The surface that this nanobody covered on a thiamine-binding protein domain-containing protein from Pichia kudriavzevii comprised several strands, nearby loops and one side of a helix near the C-terminus. It offered a mixture of hydrophobic and charged side chains.

Target sequence: MRINFRANRQITIAINTALIIGHFHPKRNTRMHCLADVAITPIGPIDSIEKALELAKPLLEASGQEYVIHDGGFTIDAEWKDAMTLVGQIHEHLHKSGFVRVHSDMRVGTRTDKAQTMQDKINVVEKKLKQ

Starting nanobody: QVQLQESGGGLVQAGGSLRLSCAASGSTFNIHLLGWYRQAPGKQRELVAVIYLGYILYADSVKGRFTISRDNAKNTVYLQMDSLRPEDTAVYYCNAEDQFRPDEEYWGQGTQVTVSS

Backbone model:
């Protein structure tokens, strides 16, 4: 393959001259922290959210991410890519466990102006309680 | 939308106990911060107890006397108040906050607790 090298492609040239178009953000490679609330709804021979959460728990524990299991789902406090990968792994595990359909409703929050972690919320509440 | 309804207030002698309940209805899945505030006559509303995703926190003034708990099956939060003192006299409000939208917080109408000497 000849060019490739030369690779040259217009894109390669643009990168050198114009970190200008907004294609290259200083933060493009920066991981993005998120909170993800996941309502997981399995469909299978036994439709049980409790069973689905029991099956999800070992994967949440093994992930090394901060999480909380609550009724109907779980909250993940992690980098975006890690959170989405973990949700995908949980879906795969549920499929392998006999659920032929699994639906997740997710609300995911990110922000860039200040931290938004579960610990940050706890810290805010602690300050309110000491006033 | 979420609606909150408190119950269980009343008049009680000092040293007595009351249990407040807050029933939540509506779209509650993203509601993970729930708490009790109180407002005594002539004072500002103050936070007394919180549950956030299983973490429980209390104001110093009520630690050891009040217990917050949650029954997820009933969508209900409780405040067990023991060893009540006259300074606990206030209107008690249930409060809930959406995980991602703190400006979408919800309040009950309040329930009066009066502790007599």
């Amino acid at each position: 393959m000849r060019i490739n090298f030369r690779a040259n492609r217009q894109i390669t040239i643009a990168i050198n001259t114009a970190l200008i178009i907004g294609h290259f953000h200083p933060k493009r490679n920066t991981r993005m922290h998120c909170l993800a609330d996941v309502a997981i709804t399995p469909i299978g021979p036994i439709d049980s959210i409790e069973k689905a959460l029991e099956l999800a728990k070992p994967l949440l524990e093994a992930s090394g991410q901060e999480y909380v299991i609550h009724d109907g789902g779980f909250t993940i406090d992690a980098e975006w890519k890690d959170a989405m990968t973990l949700v995908g792994q949980i879906h795969e595990h549920l499929h392998k466990s006999g659920f032929v359909r699994v639906h997740s409703d997710m609300r995911v929050g990110t922000r860039t102006d200040k931290a938004q972690t579960m610990q940050d919320k706890i810290n805010v509440v602690e300050k309110k309680l000491k006033q | 939308q979420v609606q909150l309804q408190e119950s269980g207030g009343g008049l009680v002698q000092a040293g007595g106990s009351l249990r407040l309940s807050c029933a939540a209805s509506g779209s509650t899945f993203n509601i993970h911060l729930l708490g009790w505030y109180r407002q005594a006559p002539g004072k500002q509303r103050e936070l007394v107890a919180v549950i956030y995703l299983g973490y429980i926190l209390y104001a110093d003034s009520v630690k050891g006397r009040f217990t917050i708990s949650r029954d997820n099956a009933k969508n209900t939060v409780y405040l067990q108040m023991d060893s009540l003192r006259p300074e606990d006299t206030a209107v008690y409000y249930c409060n809930a906050e959406d995980q991602f939208r703190p400006d979408e917080e919800y309040w009950g109408q309040g329930t009066q607790v009066t502790v007599s000497s």

Every effect was judged by comparing predicted complexes, so structures and outcomes alike were computed rather than measured. Residues are numbered sequentially along each chain, without an antibody numbering scheme. Each variant was built on the best design so far and compared with it, and every swap was in the binder.

Swapping Asn30 to Asp in CDR1 and Ala59 to Phe in CDR2 made predicted binding far weaker. Asn30 had hydrogen-bonded to target Asp37 and Arg107. The aspartate formed a salt bridge with the arginine but sat close to the like charge of Asp37, a plausible source of repulsion. Binder Phe29 also lost part of its contact, while Phe59 reached target Leu129.

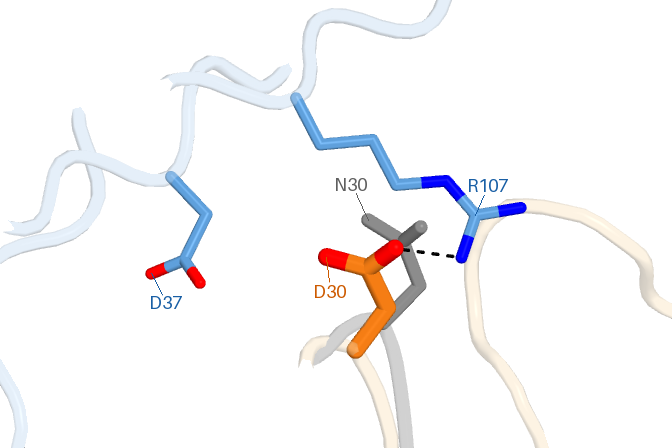
Asn30 to Asp beside target Asp37 and Arg107, with the old side chain gray, the new one orange and target residues blue. Only one of the repeated predictions is pictured each time, with dashes for its possible hydrogen bonds; the text counts only contacts that most of the models share.

A variant combining Phe29 to Ser, His32 to Arg, Gln99 to Leu and Glu104 to Ile ranked higher and became the best design so far. In CDR1, Arg32 replaced a hydrogen bond to target Asp37 with a salt bridge and stayed against target His70. In CDR3, residue 99 shifted from target Leu35 to Asp37, and residue 104 stayed clear. Ser29 gave up the phenylalanine's broad contact. The new charge pair may have compensated, although no swap was isolated.

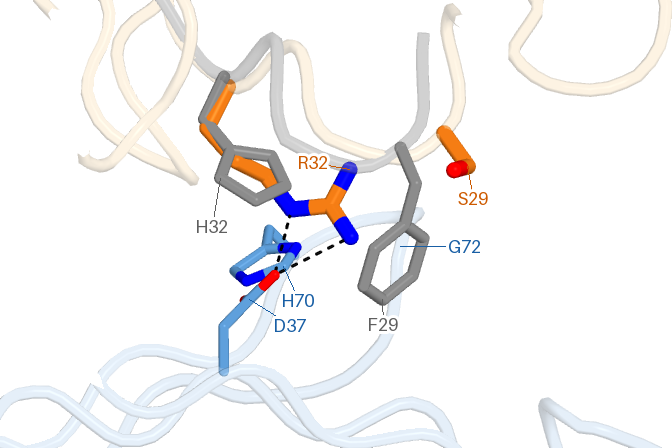
Phe29 to Ser and His32 to Arg, with target Asp37, His70 and Gly72.

With Leu33 to Asp and Tyr58 to Leu, the design ranked far lower. Leu33 had only grazed Lys121 and Val125 on the target helix, and Asp33 made a salt bridge with the lysine. Residue 58 remained marginal. The contacts did not explain the loss, though stripping water from a carboxylate can cost more than an ion pair repays.

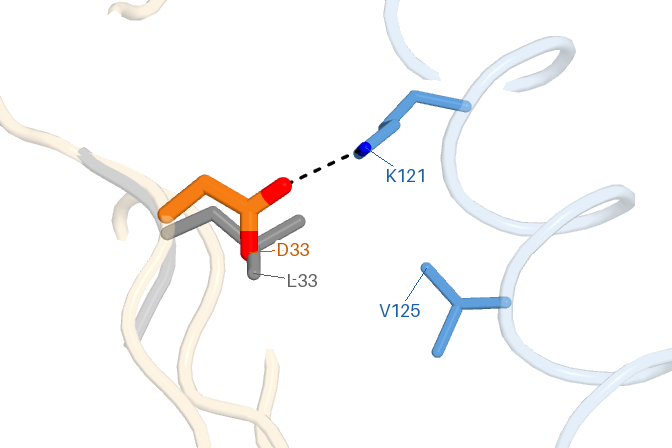
Leu33 to Asp, near target Lys121 and Val125.

Arg32 to Tyr, Leu53 to Ile, Leu57 to Gly and Ala59 to Trp were together computed to be highly unfavorable. No reliable binding arrangement emerged, so the new contacts could not be read. The swaps removed the charge facing target Asp37, reshaped the CDR2 leucine nestled among target Val68, His70, Thr75 and Met118, and deleted the side chain lying on target Val125 and Glu126.

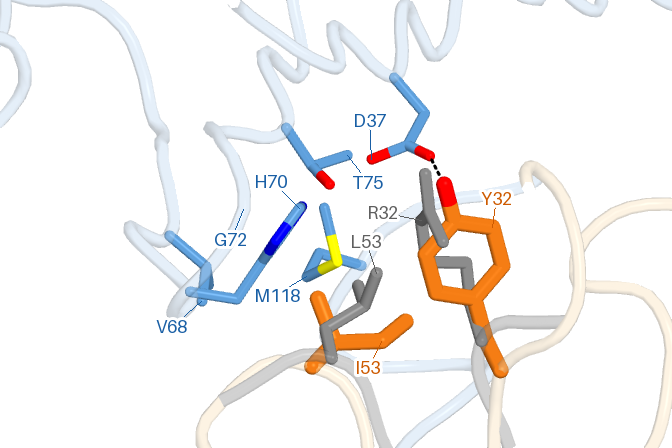
Leu53 to Ile and Arg32 to Tyr, with target Asp37, Val68, His70, Thr75 and Met118.

The variant carrying Leu53 to Gly, Tyr58 to Trp, Leu99 to Pro and Phe100 to Asp ranked far worse. Its placement on the target was also uncertain. Besides losing Leu53, it put a small acid in place of the CDR3 ring that had covered target Leu35, Arg107, Val108 and Gly109. Losing so much hydrophobic surface was a likely cause.

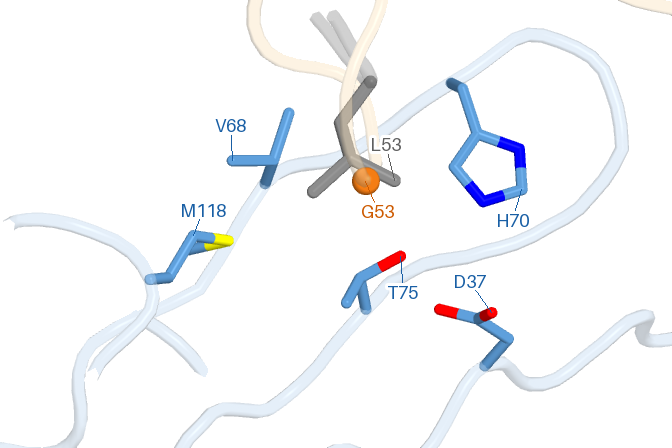
Leu53 to Gly, with target Val68, His70, Thr75 and Met118.

Predicted binding was far weaker with Arg32 to Tyr, Leu53 to Ile, Tyr55 to Ile and Tyr58 to Phe. Tyr32 lost the salt bridge to target Asp37. Ile53 touched target Asp37 and Thr75 but no longer Val68, His70 or Met118, suggesting that branching near the backbone fitted poorly there. Ile55 kept the tyrosine's partners, target Val68 and Ile122, and residue 58 stayed peripheral. Binder Asp98 also lost its salt bridge to target Arg107.

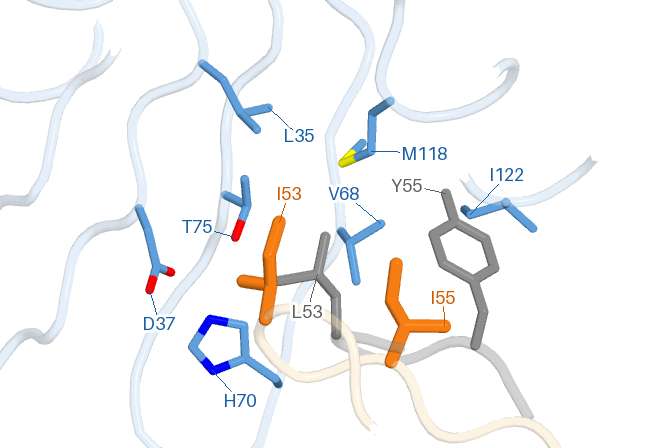
Leu53 to Ile and Tyr55 to Ile, with target Asp37, Val68, His70, Thr75, Met118 and Ile122.

A set of CDR2 swaps, Leu53 to Arg, Tyr55 to Phe, Leu57 to Val and Ala59 to Pro, ranked far lower. The complex could not be modelled with confidence. A charge in the leucine's largely nonpolar site, or a proline constraining the backbone, could each have been responsible.

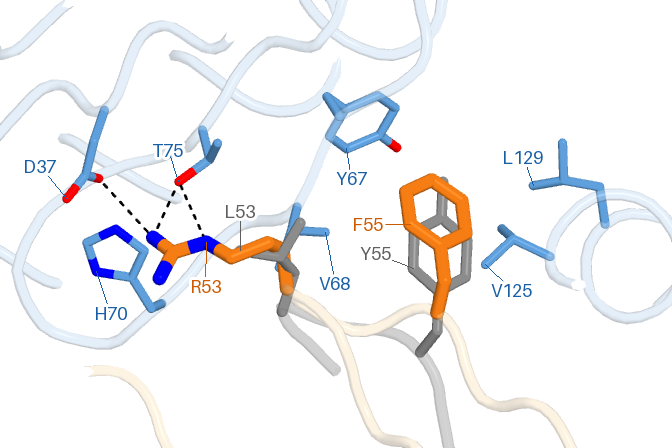
Leu53 to Arg and Tyr55 to Phe, with target Val68, His70, Thr75 and Val125.

Pairing Asn30 to Asp with Tyr52 to His ranked worse. Asp30 again bridged to target Arg107. Tyr52 had rested on Met118, Lys121 and Ile122 of the target helix, whereas the smaller histidine traded Met118 for Val125. Neighboring Leu53 lost target Val68, His70 and Met118, which suggested that the tyrosine helped to seat CDR2.

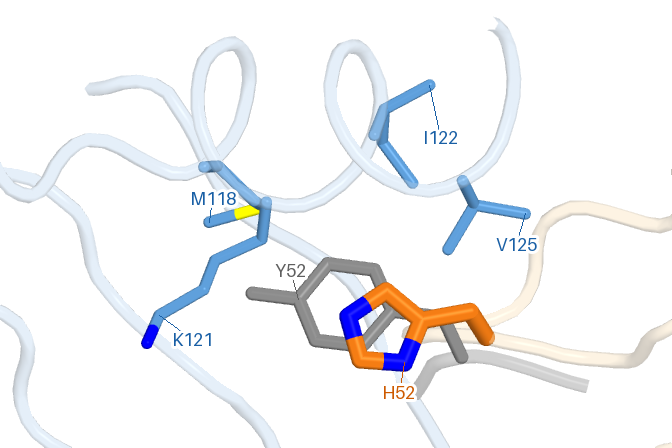
Tyr52 to His, with target Met118, Lys121, Ile122 and Val125.

The combination of Asn30 to Thr, Tyr55 to Phe and Tyr58 to Trp was computed to be strongly unfavorable. Thr30 still touched target Arg107 but made no hydrogen bond to it. Phe55 kept target Val68 and lost Ile122, while Trp58 only brushed Leu129. Binder Tyr52 and Leu53 came away from target Met118 and Thr75, respectively, so the damage may have been spread across CDR2.

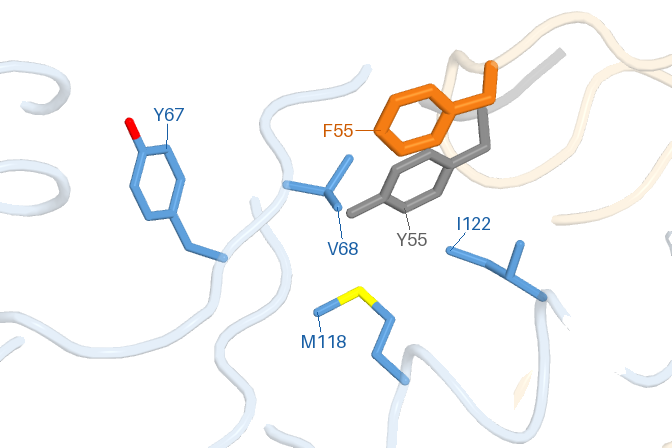
Tyr55 to Phe, with target Val68, Met118 and Ile122.

Arg32 to Lys, Tyr55 to Arg and Asp103 to Glu gave weaker predicted binding. Lysine preserved the salt bridge to target Asp37 but lost His70, perhaps for want of arginine's broad, flat end. Arg55 kept target Ile122 and lost Val68, a nonpolar partner probably better suited to a ring. Residue 103 had no lasting contact in either form.

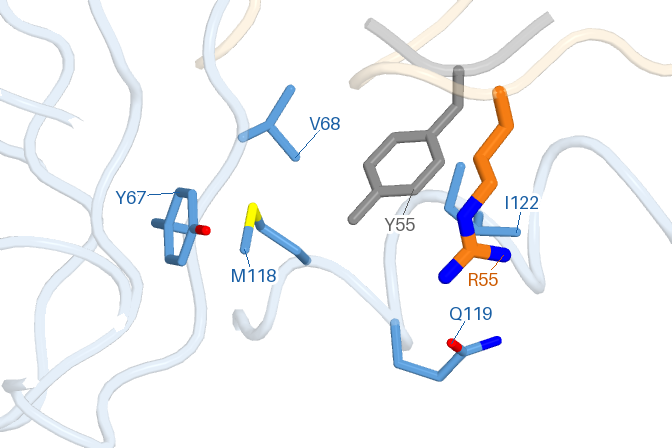
Tyr55 to Arg, with target Val68, Met118 and Ile122.

Changing Asn30 to Gly, Ile31 to Leu and Arg32 to Tyr, all in CDR1, left the design ranked far lower. Gly30 lost the hydrogen bond to target Arg107, and Tyr32 found no stable partner. Leu31 moved against target Asp37 and Arg107, but a hydrocarbon side chain could not replace the polar interactions those charges had enjoyed.

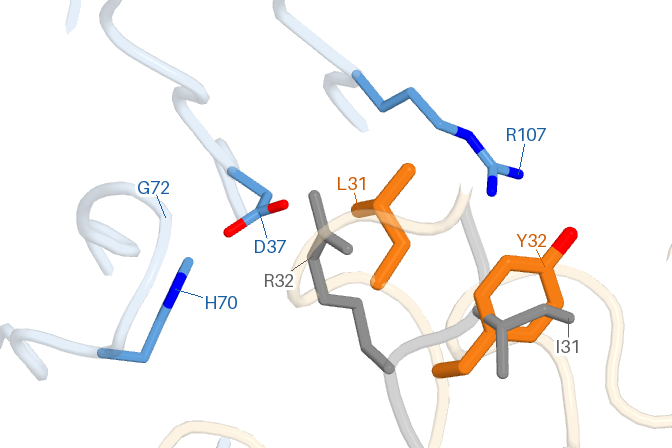
Arg32 to Tyr and Ile31 to Leu, with target Asp37, His70, Gly72 and Arg107.

Gly54 to Val with Asp103 to Glu ranked better, and both were carried forward. The CDR2 glycine had only skimmed the target, whereas valine settled against target Val68 and His70. Because Glu103 remained away from the interface, filling this gap was the likelier explanation. Binder Glu97 also gained a salt bridge to target Lys128, although the one between binder Arg70 and target Asp71 was lost.

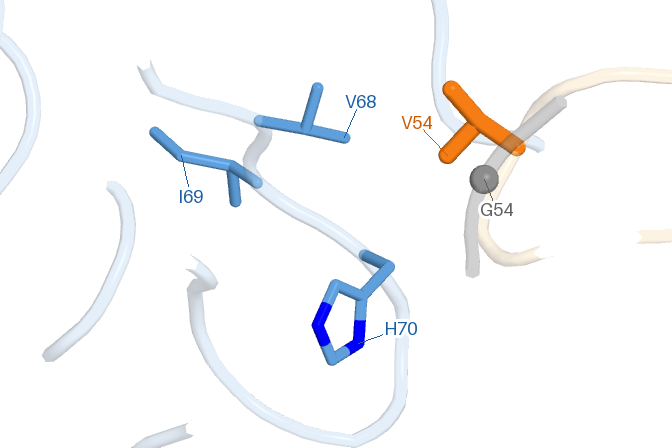
Gly54 to Val, with target Val68, Ile69 and His70.

The swaps Tyr52 to Ile and Tyr58 to His were computed to be unfavorable. Ile52 retained target Lys121 but lost Met118 and Ile122, while residue 58 stayed at the margin. As with histidine, a smaller side chain at 52 seemed unable to span the same stretch of helix.

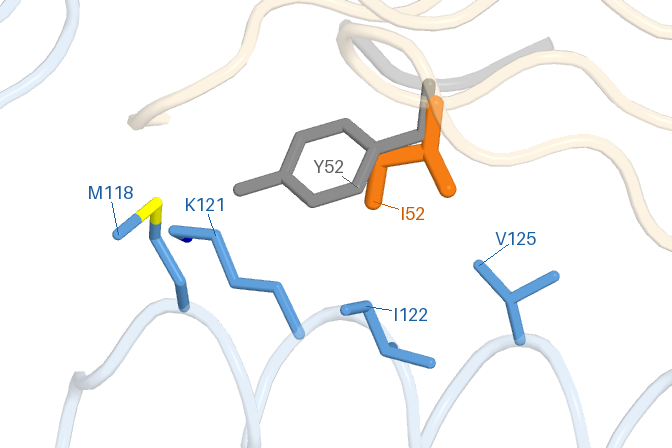
Tyr52 to Ile, with target Met118, Lys121, Ile122 and Val125.

Predicted binding grew stronger with Ile31 to Leu, Val54 to Ala and Ile56 to Leu, making this the best design so far. Neither leucine held a steady contact with the target, and Ala54 kept target His70 while releasing Val68. Binder Arg32 gained target Gly72, and binder Arg70 recovered its salt bridge to Asp71, though Asn30 lost its hydrogen bond to target Arg107. The new side chains' own contacts did not explain the gain, which may have reflected a small resettling of the loops.

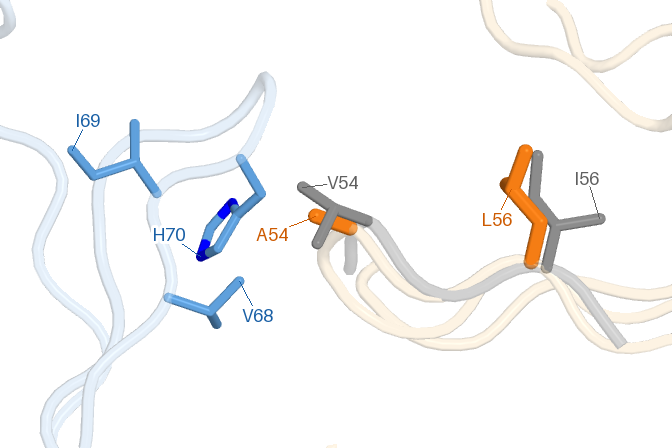
Val54 to Ala and Ile56 to Leu, with target Val68, Ile69 and His70.

A variant with Arg32 to Lys and Tyr55 to Lys ranked lower. Lys32 kept the salt bridge to target Asp37 and the contact with His70 but lost Gly72. Lys55, like arginine before it, held target Ile122 without Val68. Binder Glu97 and Asp98 also lost salt bridges to target Lys128 and Arg107, respectively. Keeping the charge at 32 was not enough in this combination.

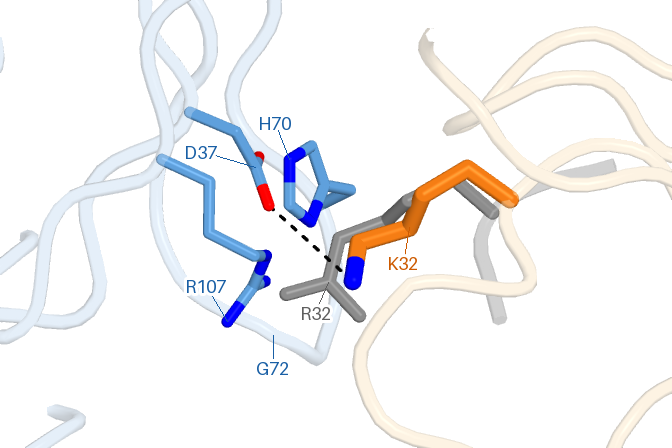
Arg32 to Lys, with target Asp37, His70, Gly72 and Arg107.

Ala54 to Leu, Tyr55 to Leu and Phe100 to His together ranked far worse. Leu54 touched target Val68 instead of His70, and Leu55 kept only Ile122. His100 hydrogen-bonded to the backbone of target Arg107 but lost Gly109. Binder Arg32 and Leu53 also shed contacts, possibly because the bulkier residue at 54 displaced them.

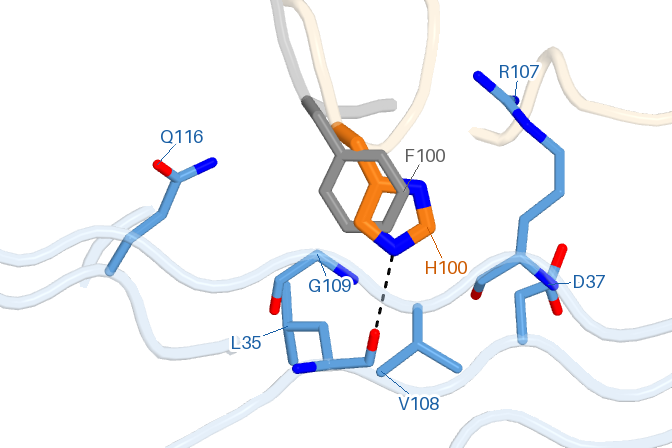
Phe100 to His, with target Leu35, Arg107, Val108 and Gly109.

The best design overall was the variant that introduced Leu31, Ala54 and Leu56, and it also inherited Ser29, Arg32, Leu99, Glu103 and Ile104. It ranked far higher than the starting nanobody, and its interface was predicted with confidence.

Final nanobody: QVQLQESGGGLVQAGGSLRLSCAASGSTSNLRLLGWYRQAPGKQRELVAVIYLAYLLYADSVKGRFTISRDNAKNTVYLQMDSLRPEDTAVYYCNAEDLFRPEIEYWGQGTQVTVSS

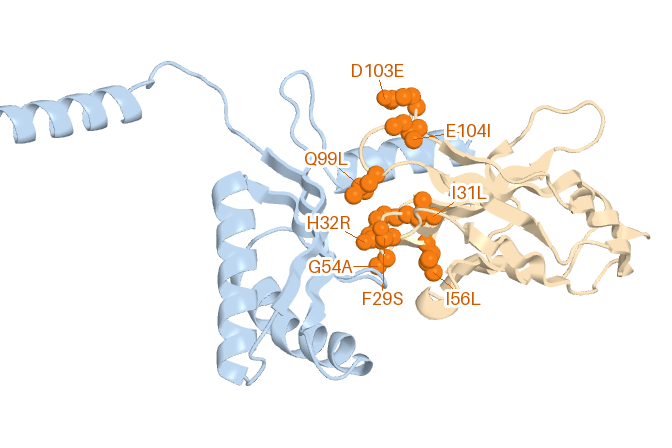
The final complex, with the target pale blue, the binder pale orange and side chains that differ from the start as orange spheres.

Since swaps always came in groups, the preferences at single positions remained inferences. The predictions favored a hydrophobic CDR2 bridging the target's strands and helix: Leu53 among Val68, His70, Thr75 and Met118, Tyr52 along Met118, Lys121 and Ile122, and Tyr55 across Val68 and Ile122. A modest side chain at 54, alanine or valine, suited the space beside target His70. Binder Leu47, Val50 and Leu57 covered more of the helix, and Phe100 covered the strands around target Leu35 and Arg107.

Around this core, the predictions favored complementary charges: binder Arg32 facing target Asp37, Arg70 facing Asp71, Glu97 facing Lys121 and Lys128, and Asp98 facing Arg107. They disfavored variants with acids at binder positions 30 or 33, despite the added salt bridges, as well as those with tyrosine or lysine at 32, leucine at 54, or any tested replacement of Tyr52, Leu53, Tyr55 or Phe100.